Engineer: A glutamate on a helix of the target, the UPF0102 protein A3B32_00620 from Candidatus Uhrbacteria, faces a cluster of hydroxyl groups on a nanobody.

The target sequence is: MMTIGQRGERIAARYLMQQGYRVLVRGWHGGGCEIDLIALDGDEVVFVEVKTRRNIAMGFPEQAVGTAKLRHIERGAQAWLLAHDPKTRWRVDVVSILYRDGTPHLTHFRGIGYA

The starting nanobody is: QVQLQESGGGLVMTGGSLRLSCAVSGRTSDIRAMAWFRQAPGKEREFVSGMTWSGLTTYSADSVKDRFTISRDKTKNTVYLQMNSLKPEDTAVYYCAAAENLGILGRLTAGSVNYWGQGTQVTVSS

Folding the sequences together gives this model.
């Protein structure tokens, strides 16, 4: 039985593939942190944080991604790039999944921290 | 196109402080990293300090890491270099730089830079 977070990551991966991304890694560990999804958007590597919520009162996921979490993701991104292609263009995205009455509602925030 | 305009340079005594500013305009969606470089007379342009466009991850050259701090103000699209405890060897033209390919932040070179500012002179006197 998948957890709500595992279901959210599966939904996010499917969404990204439908948008033309190529998902490279699910659940990558490095640089002292975990990255939920790593994908290609054309020639750009996208490090994806997946946030799953059942309660909108917590605010939207972009607002819930704090500076500490973003810093950790950037550190993980640096570690991944070192192991693969240090000159590759990259960005951080958030995919938010809000469950309402068992129905997932997905929002994709592109380029967190620089858009 | 991205345009970079530095300001804040000048003459300062040893031990003094300056804050350089870099106004960033144009198409910023492609920017991944910002940095300051400097060039002393007769020397190659060298990396001073850099940060991810988010402003959250920074790296500074060993020679300045305890004295210089890079930061940005997202509301003004302005990048700063706070320079404290200045020494005569810090005398140089300082350049604001933007890169579309972040790579490893501590390995940014002048060859990695996509956009340069015009430079601002910093002179540190005894």

Analyst: That is target Glu74, and the hydroxyls belong to Thr52, Ser54 and Thr57 in the binder's CDR2, numbering sequentially along each chain. CDR1 lies by target Arg89, and CDR3 by target Gln78, Leu81 and Leu82. Every structure and binding effect here is a computed estimate, and none is measured.

Engineer: Do I31W, T57S and L102D together leave the target bound more firmly?

Analyst: No, less firmly, by prediction, so the start remains the incumbent. There, binder Ile31 grazes target Tyr114, Thr57 hydrogen-bonds to target Glu74, and Leu102 rests against target Trp90. The variant has no reliable placement, and the substitutions cannot be judged separately.

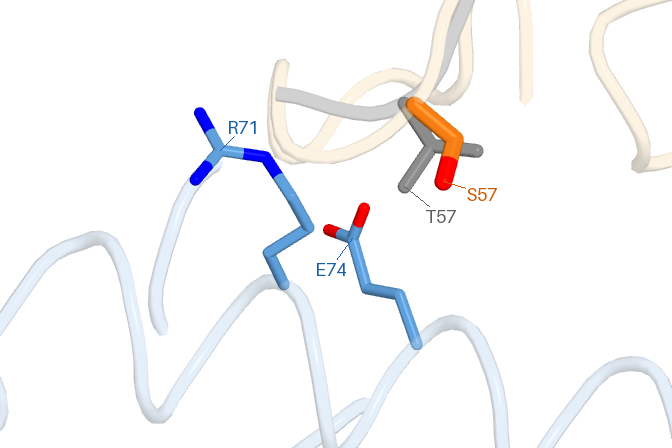
T57S overlaid on the earlier pose near target Arg71 and Glu74, with the old side chain gray, the new one orange and target residues blue. Each close-up shows one of several predicted models, with close polar atoms joined by dashes; the text counts only contacts that most of the models share.

Engineer: Does L56N, in CDR2, help or hurt?

Analyst: It hurts predicted binding. Binder Leu56 lies against target Thr67 and Leu70, and its backbone hydrogen-bonds to target Arg71. No dependable pose emerges with asparagine, whose polar amide probably suits that nonpolar contact poorly.

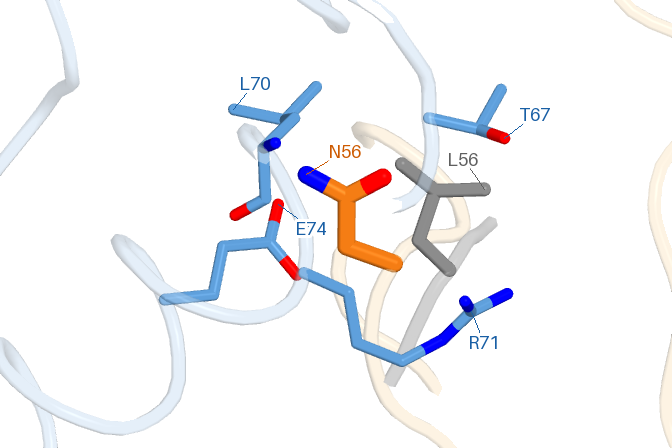
L56N overlaid on the earlier pose, with target Thr67, Leu70, Arg71 and Glu74.

Engineer: Does the T57V variant show enhanced affinity over the incumbent?

Analyst: Yes, predicted affinity is enhanced, and T57V is carried forward. The binder gives up this position's hydrogen bond to target Glu74, and valine nestles against Glu74 and Arg75 instead. Valine has threonine's shape with a methyl replacing the hydroxyl, which plausibly suits the carbon stems of those charged side chains.

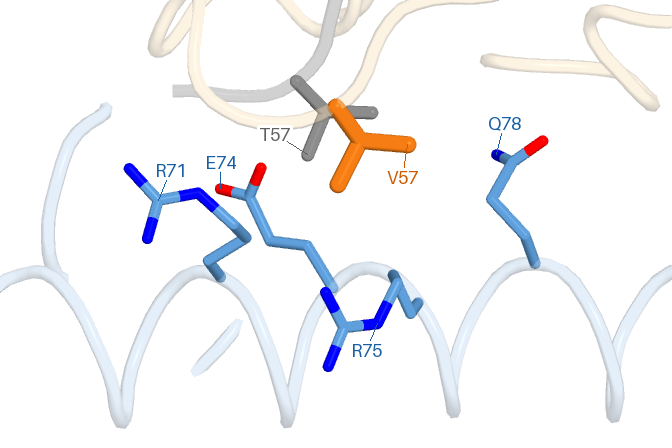
T57V with target Arg71, Glu74, Arg75 and Gln78.

Engineer: Will L102D alone let the binder engage the target more strongly?

Analyst: No, far less strongly in the prediction. Leu102 in CDR3 only brushes target Gln78, Leu81 and Trp90, yet the variant cannot be placed with confidence. Bringing a charge near largely nonpolar neighbours may cost more than losing those light contacts.

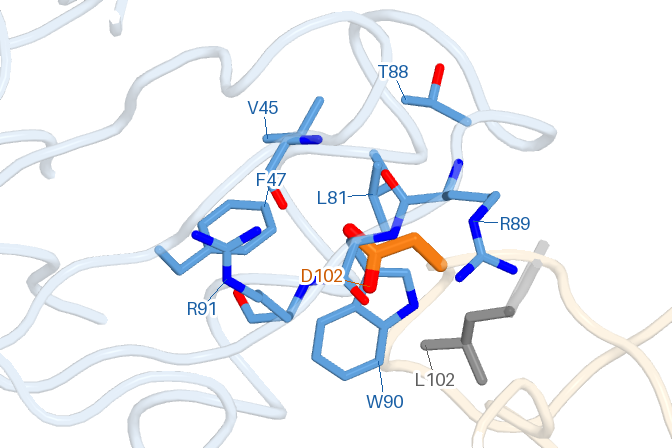
L102D overlaid on the earlier pose, near target Leu81, Arg89 and Trp90.

Engineer: True or false: with D30S and R32Q in CDR1, the binder no longer binds as well as the incumbent.

Analyst: False; it is predicted to bind better, and both substitutions stay. Binder Asp30 loses its salt bridge to target Arg89, which Ser30 meets through a backbone hydrogen bond. Binder Arg32 pairs with target Glu44 but sits close to the positive Arg89. Gln32 drops that pairing, lies against Arg89 and keeps the hydrogen bond to the backbone of target Trp90. Binder Arg107 also gains contact with target Asp85. Relief of repulsion may outweigh the lost salt bridges, though neither substitution is isolated.

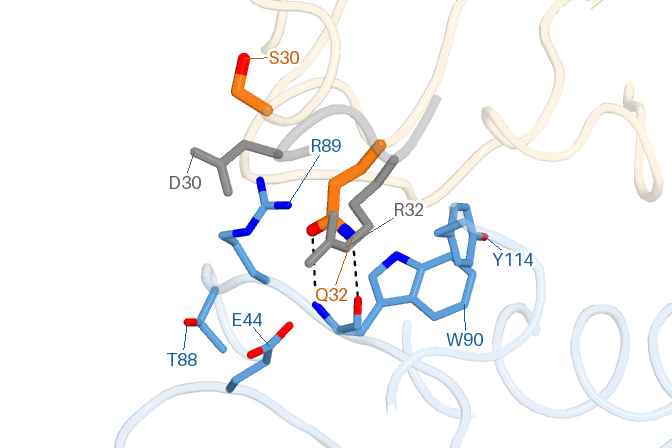
R32Q and D30S with target Glu44, Arg89, Trp90 and Tyr114.

Engineer: For L56I, which way does binding move, if at all?

Analyst: Sharply downward, as modelled. Binder Leu56 fits against target Leu70 and Arg71, and isoleucine yields no trustworthy pose. Both are hydrophobic, so shape seems to matter: isoleucine branches nearer the backbone.

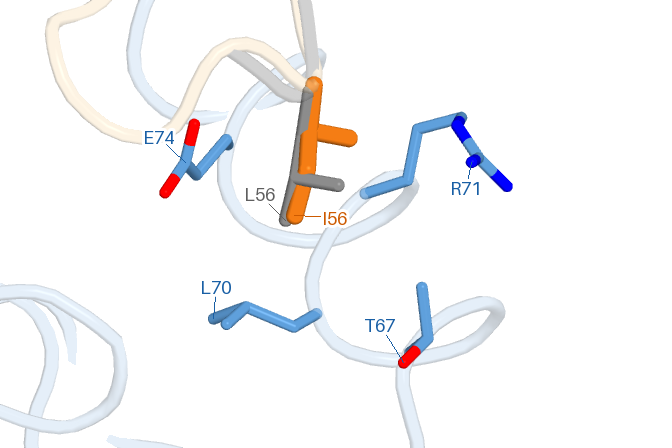
L56I overlaid on the earlier pose, with target Thr67, Leu70, Arg71 and Glu74.

Engineer: I'm curious whether R107Y, in CDR3, leaves the target held more firmly.

Analyst: No, the expected hold is far weaker. Binder Arg107 forms a salt bridge with target Asp85, leans on target Leu82 and hydrogen-bonds to its backbone. Neutral tyrosine cannot supply that charge pairing, which may be why the variant's placement is uncertain.

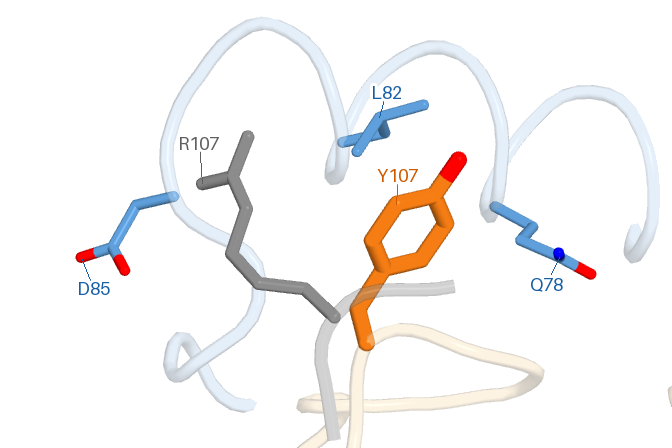
R107Y with target Gln78, Leu82 and Asp85.

Engineer: Do T52M, W53I and I104V help or hurt?

Analyst: They hurt predicted binding badly. In the incumbent, Thr52 hydrogen-bonds to target Glu74 and touches target Gln78 and Trp90, Trp53 lies on target Tyr114, and Ile104 covers target Leu81 and Leu82. The variant removes a hydroxyl and shrinks two nonpolar side chains, leaving no credible pose. Any of these could be responsible.

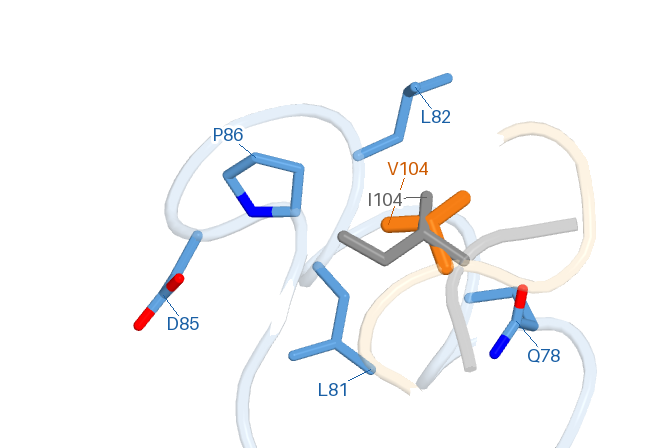
I104V with target Gln78, Leu81, Leu82 and Pro86.

Engineer: Does the variant with S29G and S54W show enhanced affinity?

Analyst: No, computed affinity is greatly diminished, and the pose is unresolved. Binder Ser29 only skims target Arg89, whereas Ser54 hydrogen-bonds to target Glu74 and touches target Tyr114. A bulky ring replacing that hydroxyl is a likely cause, but glycine could also loosen CDR1.

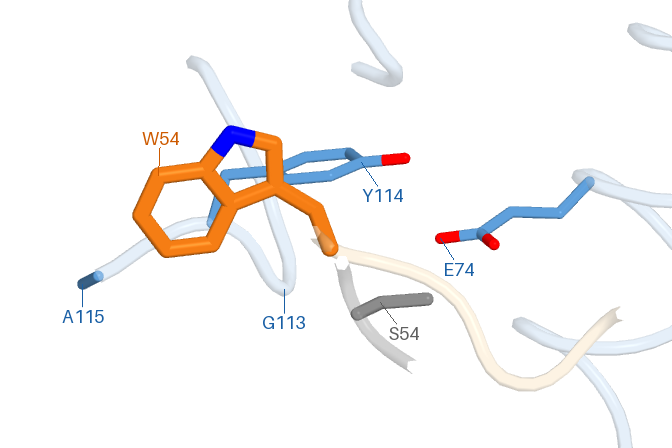
S54W overlaid on the earlier pose, with target Glu74, Gly113 and Tyr114.

Engineer: Will S54N let the binder engage more strongly?

Analyst: No, it is expected to engage far less strongly, with no settled pose. Asparagine can donate hydrogen bonds, so polarity alone seems insufficient. Binder Ser54 probably has the size and reach to meet target Glu74 beside Tyr114.

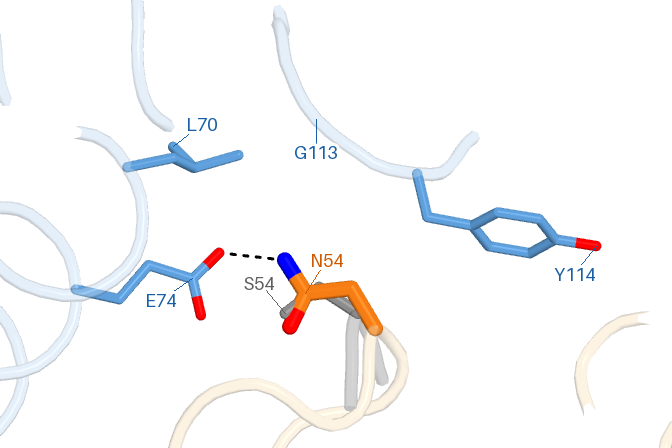
S54N with target Leu70, Glu74, Gly113 and Tyr114.

Engineer: True or false: with E100D, L102F and S112N in CDR3, binding falls below the incumbent's.

Analyst: False; predicted binding is far better, and all three join the incumbent. Binder Asp100 keeps the backbone hydrogen bond that Glu100 makes to target Arg89, while binder positions 102 and 112 have no consistent target contact before or after. The contacts do not explain the gain, and no single substitution can take the credit.

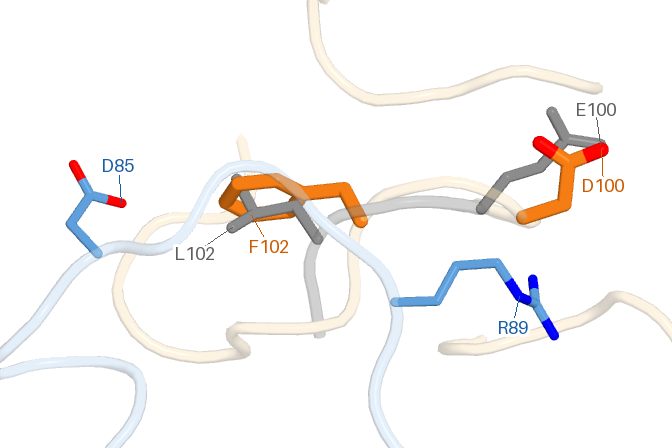
E100D and L102F with target Asp85 and Arg89.

Engineer: For Q32G with L105F, what is the direction of any change?

Analyst: Steeply downward for predicted binding. Binder Gln32 contacts target Arg89 and the Trp90 backbone, and Leu105 sits against target Gln78 while hydrogen-bonding to it through the backbone. Glycine removes a contacting side chain and phenylalanine may crowd the helix, so either could account for the lack of a reliable pose.

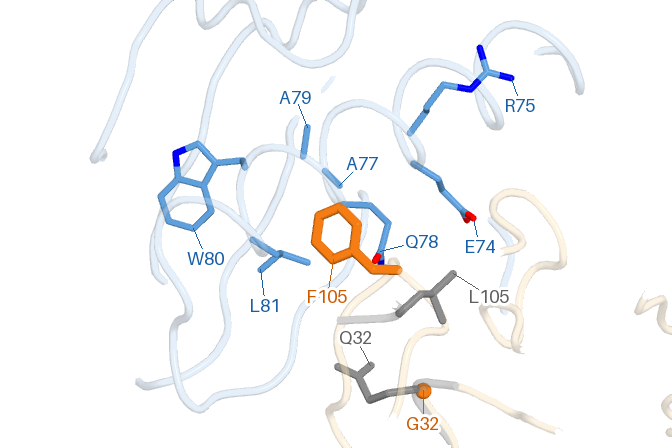
L105F and Q32G overlaid on the earlier pose, with target Glu74, Arg75, Gln78 and Leu81.

Engineer: Do S30D, Q32R and D100F leave the target bound more firmly?

Analyst: No, far less firmly, as computed. Binder Asp30 and Arg32 regain their salt bridges to target Arg89 and Glu44, but Arg32 again sits near Arg89's like charge. Binder Phe100 only grazes Arg89, losing the backbone hydrogen bond, while binder Asn101 comes against that arginine. Binder Gly103 also loses its hydrogen bond to target Trp90. Repulsion and a shifted CDR3 may both contribute.

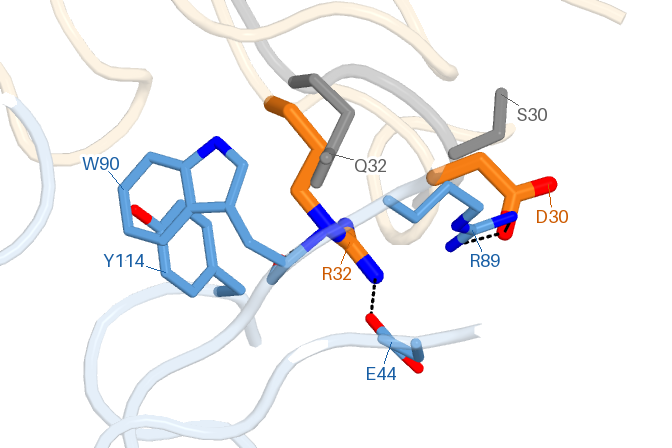
Q32R and S30D with target Glu44, Arg89, Trp90 and Tyr114.

Engineer: Does L56A with L105F help or hurt?

Analyst: It hurts greatly in the prediction, and the binder's placement becomes doubtful. Alanine is probably too short to replace binder Leu56 against target Leu70 and Arg71, but phenylalanine may also disturb the contact with target Gln78.

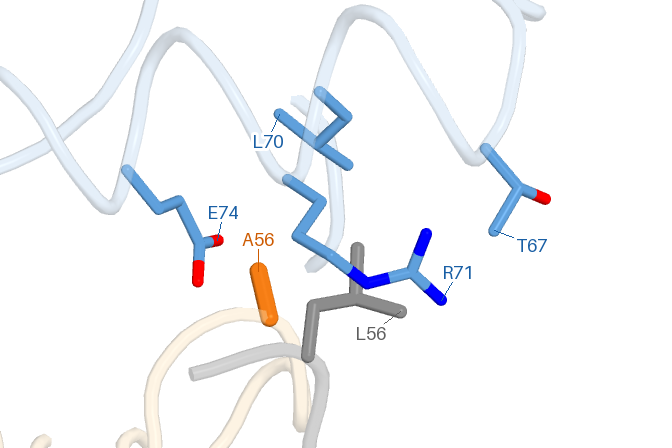
L56A overlaid on the earlier pose, with target Thr67, Leu70, Arg71 and Glu74.

Engineer: Does the S54M variant show enhanced affinity?

Analyst: No, modelled affinity is much diminished, with no convincing pose. Methionine cannot replace binder Ser54's hydrogen bond to target Glu74. Like tryptophan and asparagine, it is larger than serine, which suggests a tight space suited to a small hydroxyl.

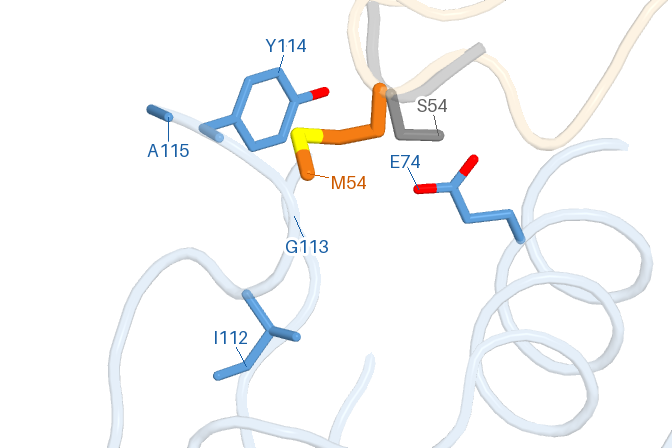
S54M overlaid on the earlier pose, with target Glu74, Gly113 and Tyr114.

Engineer: Will S30F, L105F and G106Q let the binder engage more strongly?

Analyst: No, far less strongly, by prediction. In the incumbent, the Ser30 backbone hydrogen-bonds to target Arg89, Leu105 meets target Gln78, and Gly106 lightly touches target Gln78 and Leu82. The variant has no dependable pose, perhaps because every substitution adds bulk. L105F never appears alone, so its share is unknown.

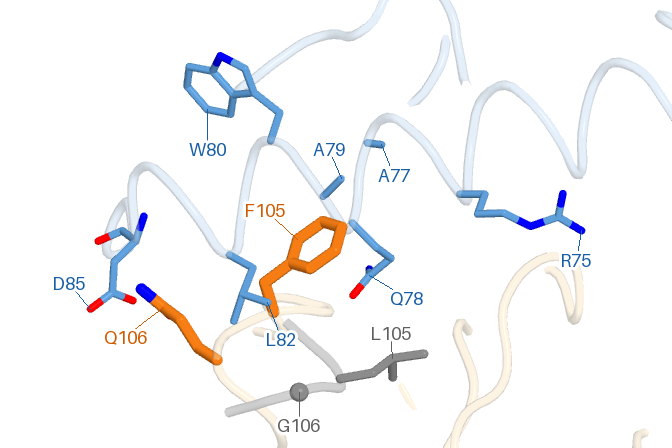
L105F and G106Q overlaid on the earlier pose, with target Arg75, Gln78, Leu82 and Asp85.

Engineer: Which design comes out best overall?

Analyst: The one carrying D30S, R32Q, T57V, E100D, L102F and S112N. It is predicted to bind far better than the start, with a confidently modelled interface.

Its sequence is: QVQLQESGGGLVMTGGSLRLSCAVSGRTSSIQAMAWFRQAPGKEREFVSGMTWSGLVTYSADSVKDRFTISRDKTKNTVYLQMNSLKPEDTAVYYCAAADNFGILGRLTAGNVNYWGQGTQVTVSS

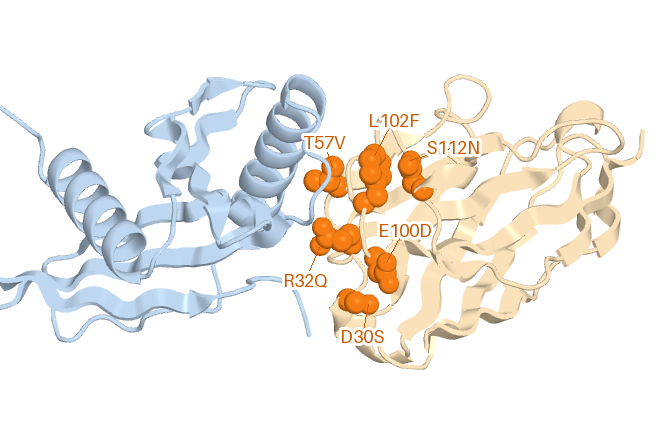
The whole final complex, with the target pale blue, the binder pale orange and side chains that differ from the start as orange spheres.

Engineer: What does this target want from a binder?

Analyst: In CDR2, the predictions favor the small hydroxyl side chains of Thr52 and Ser54 at target Glu74. Nonpolar residues surround them: Trp53 against target Tyr114, Leu56 against target Leu70 and Arg71, and Val57 against target Glu74 and Arg75.

In CDR3, the favored design uses the backbones of Gly103 and Leu105 to hydrogen-bond to target Gln78, hydrophobic Ile104 to cover target Leu81 and Leu82, and positive Arg107 to pair with target Asp85. Binder Asp100, Phe102 and Asn112 are favored as a set, as are neutral Ser30 and Gln32 in CDR1 beside target Arg89.

The predictions argue against enlarging binder position 54, making 56 polar or branching it near the backbone, placing aspartate at 102, or trading the charge at 107 for tyrosine. More tentatively, they disfavor extra bulk beside target Gln78 and a positive side chain next to target Arg89.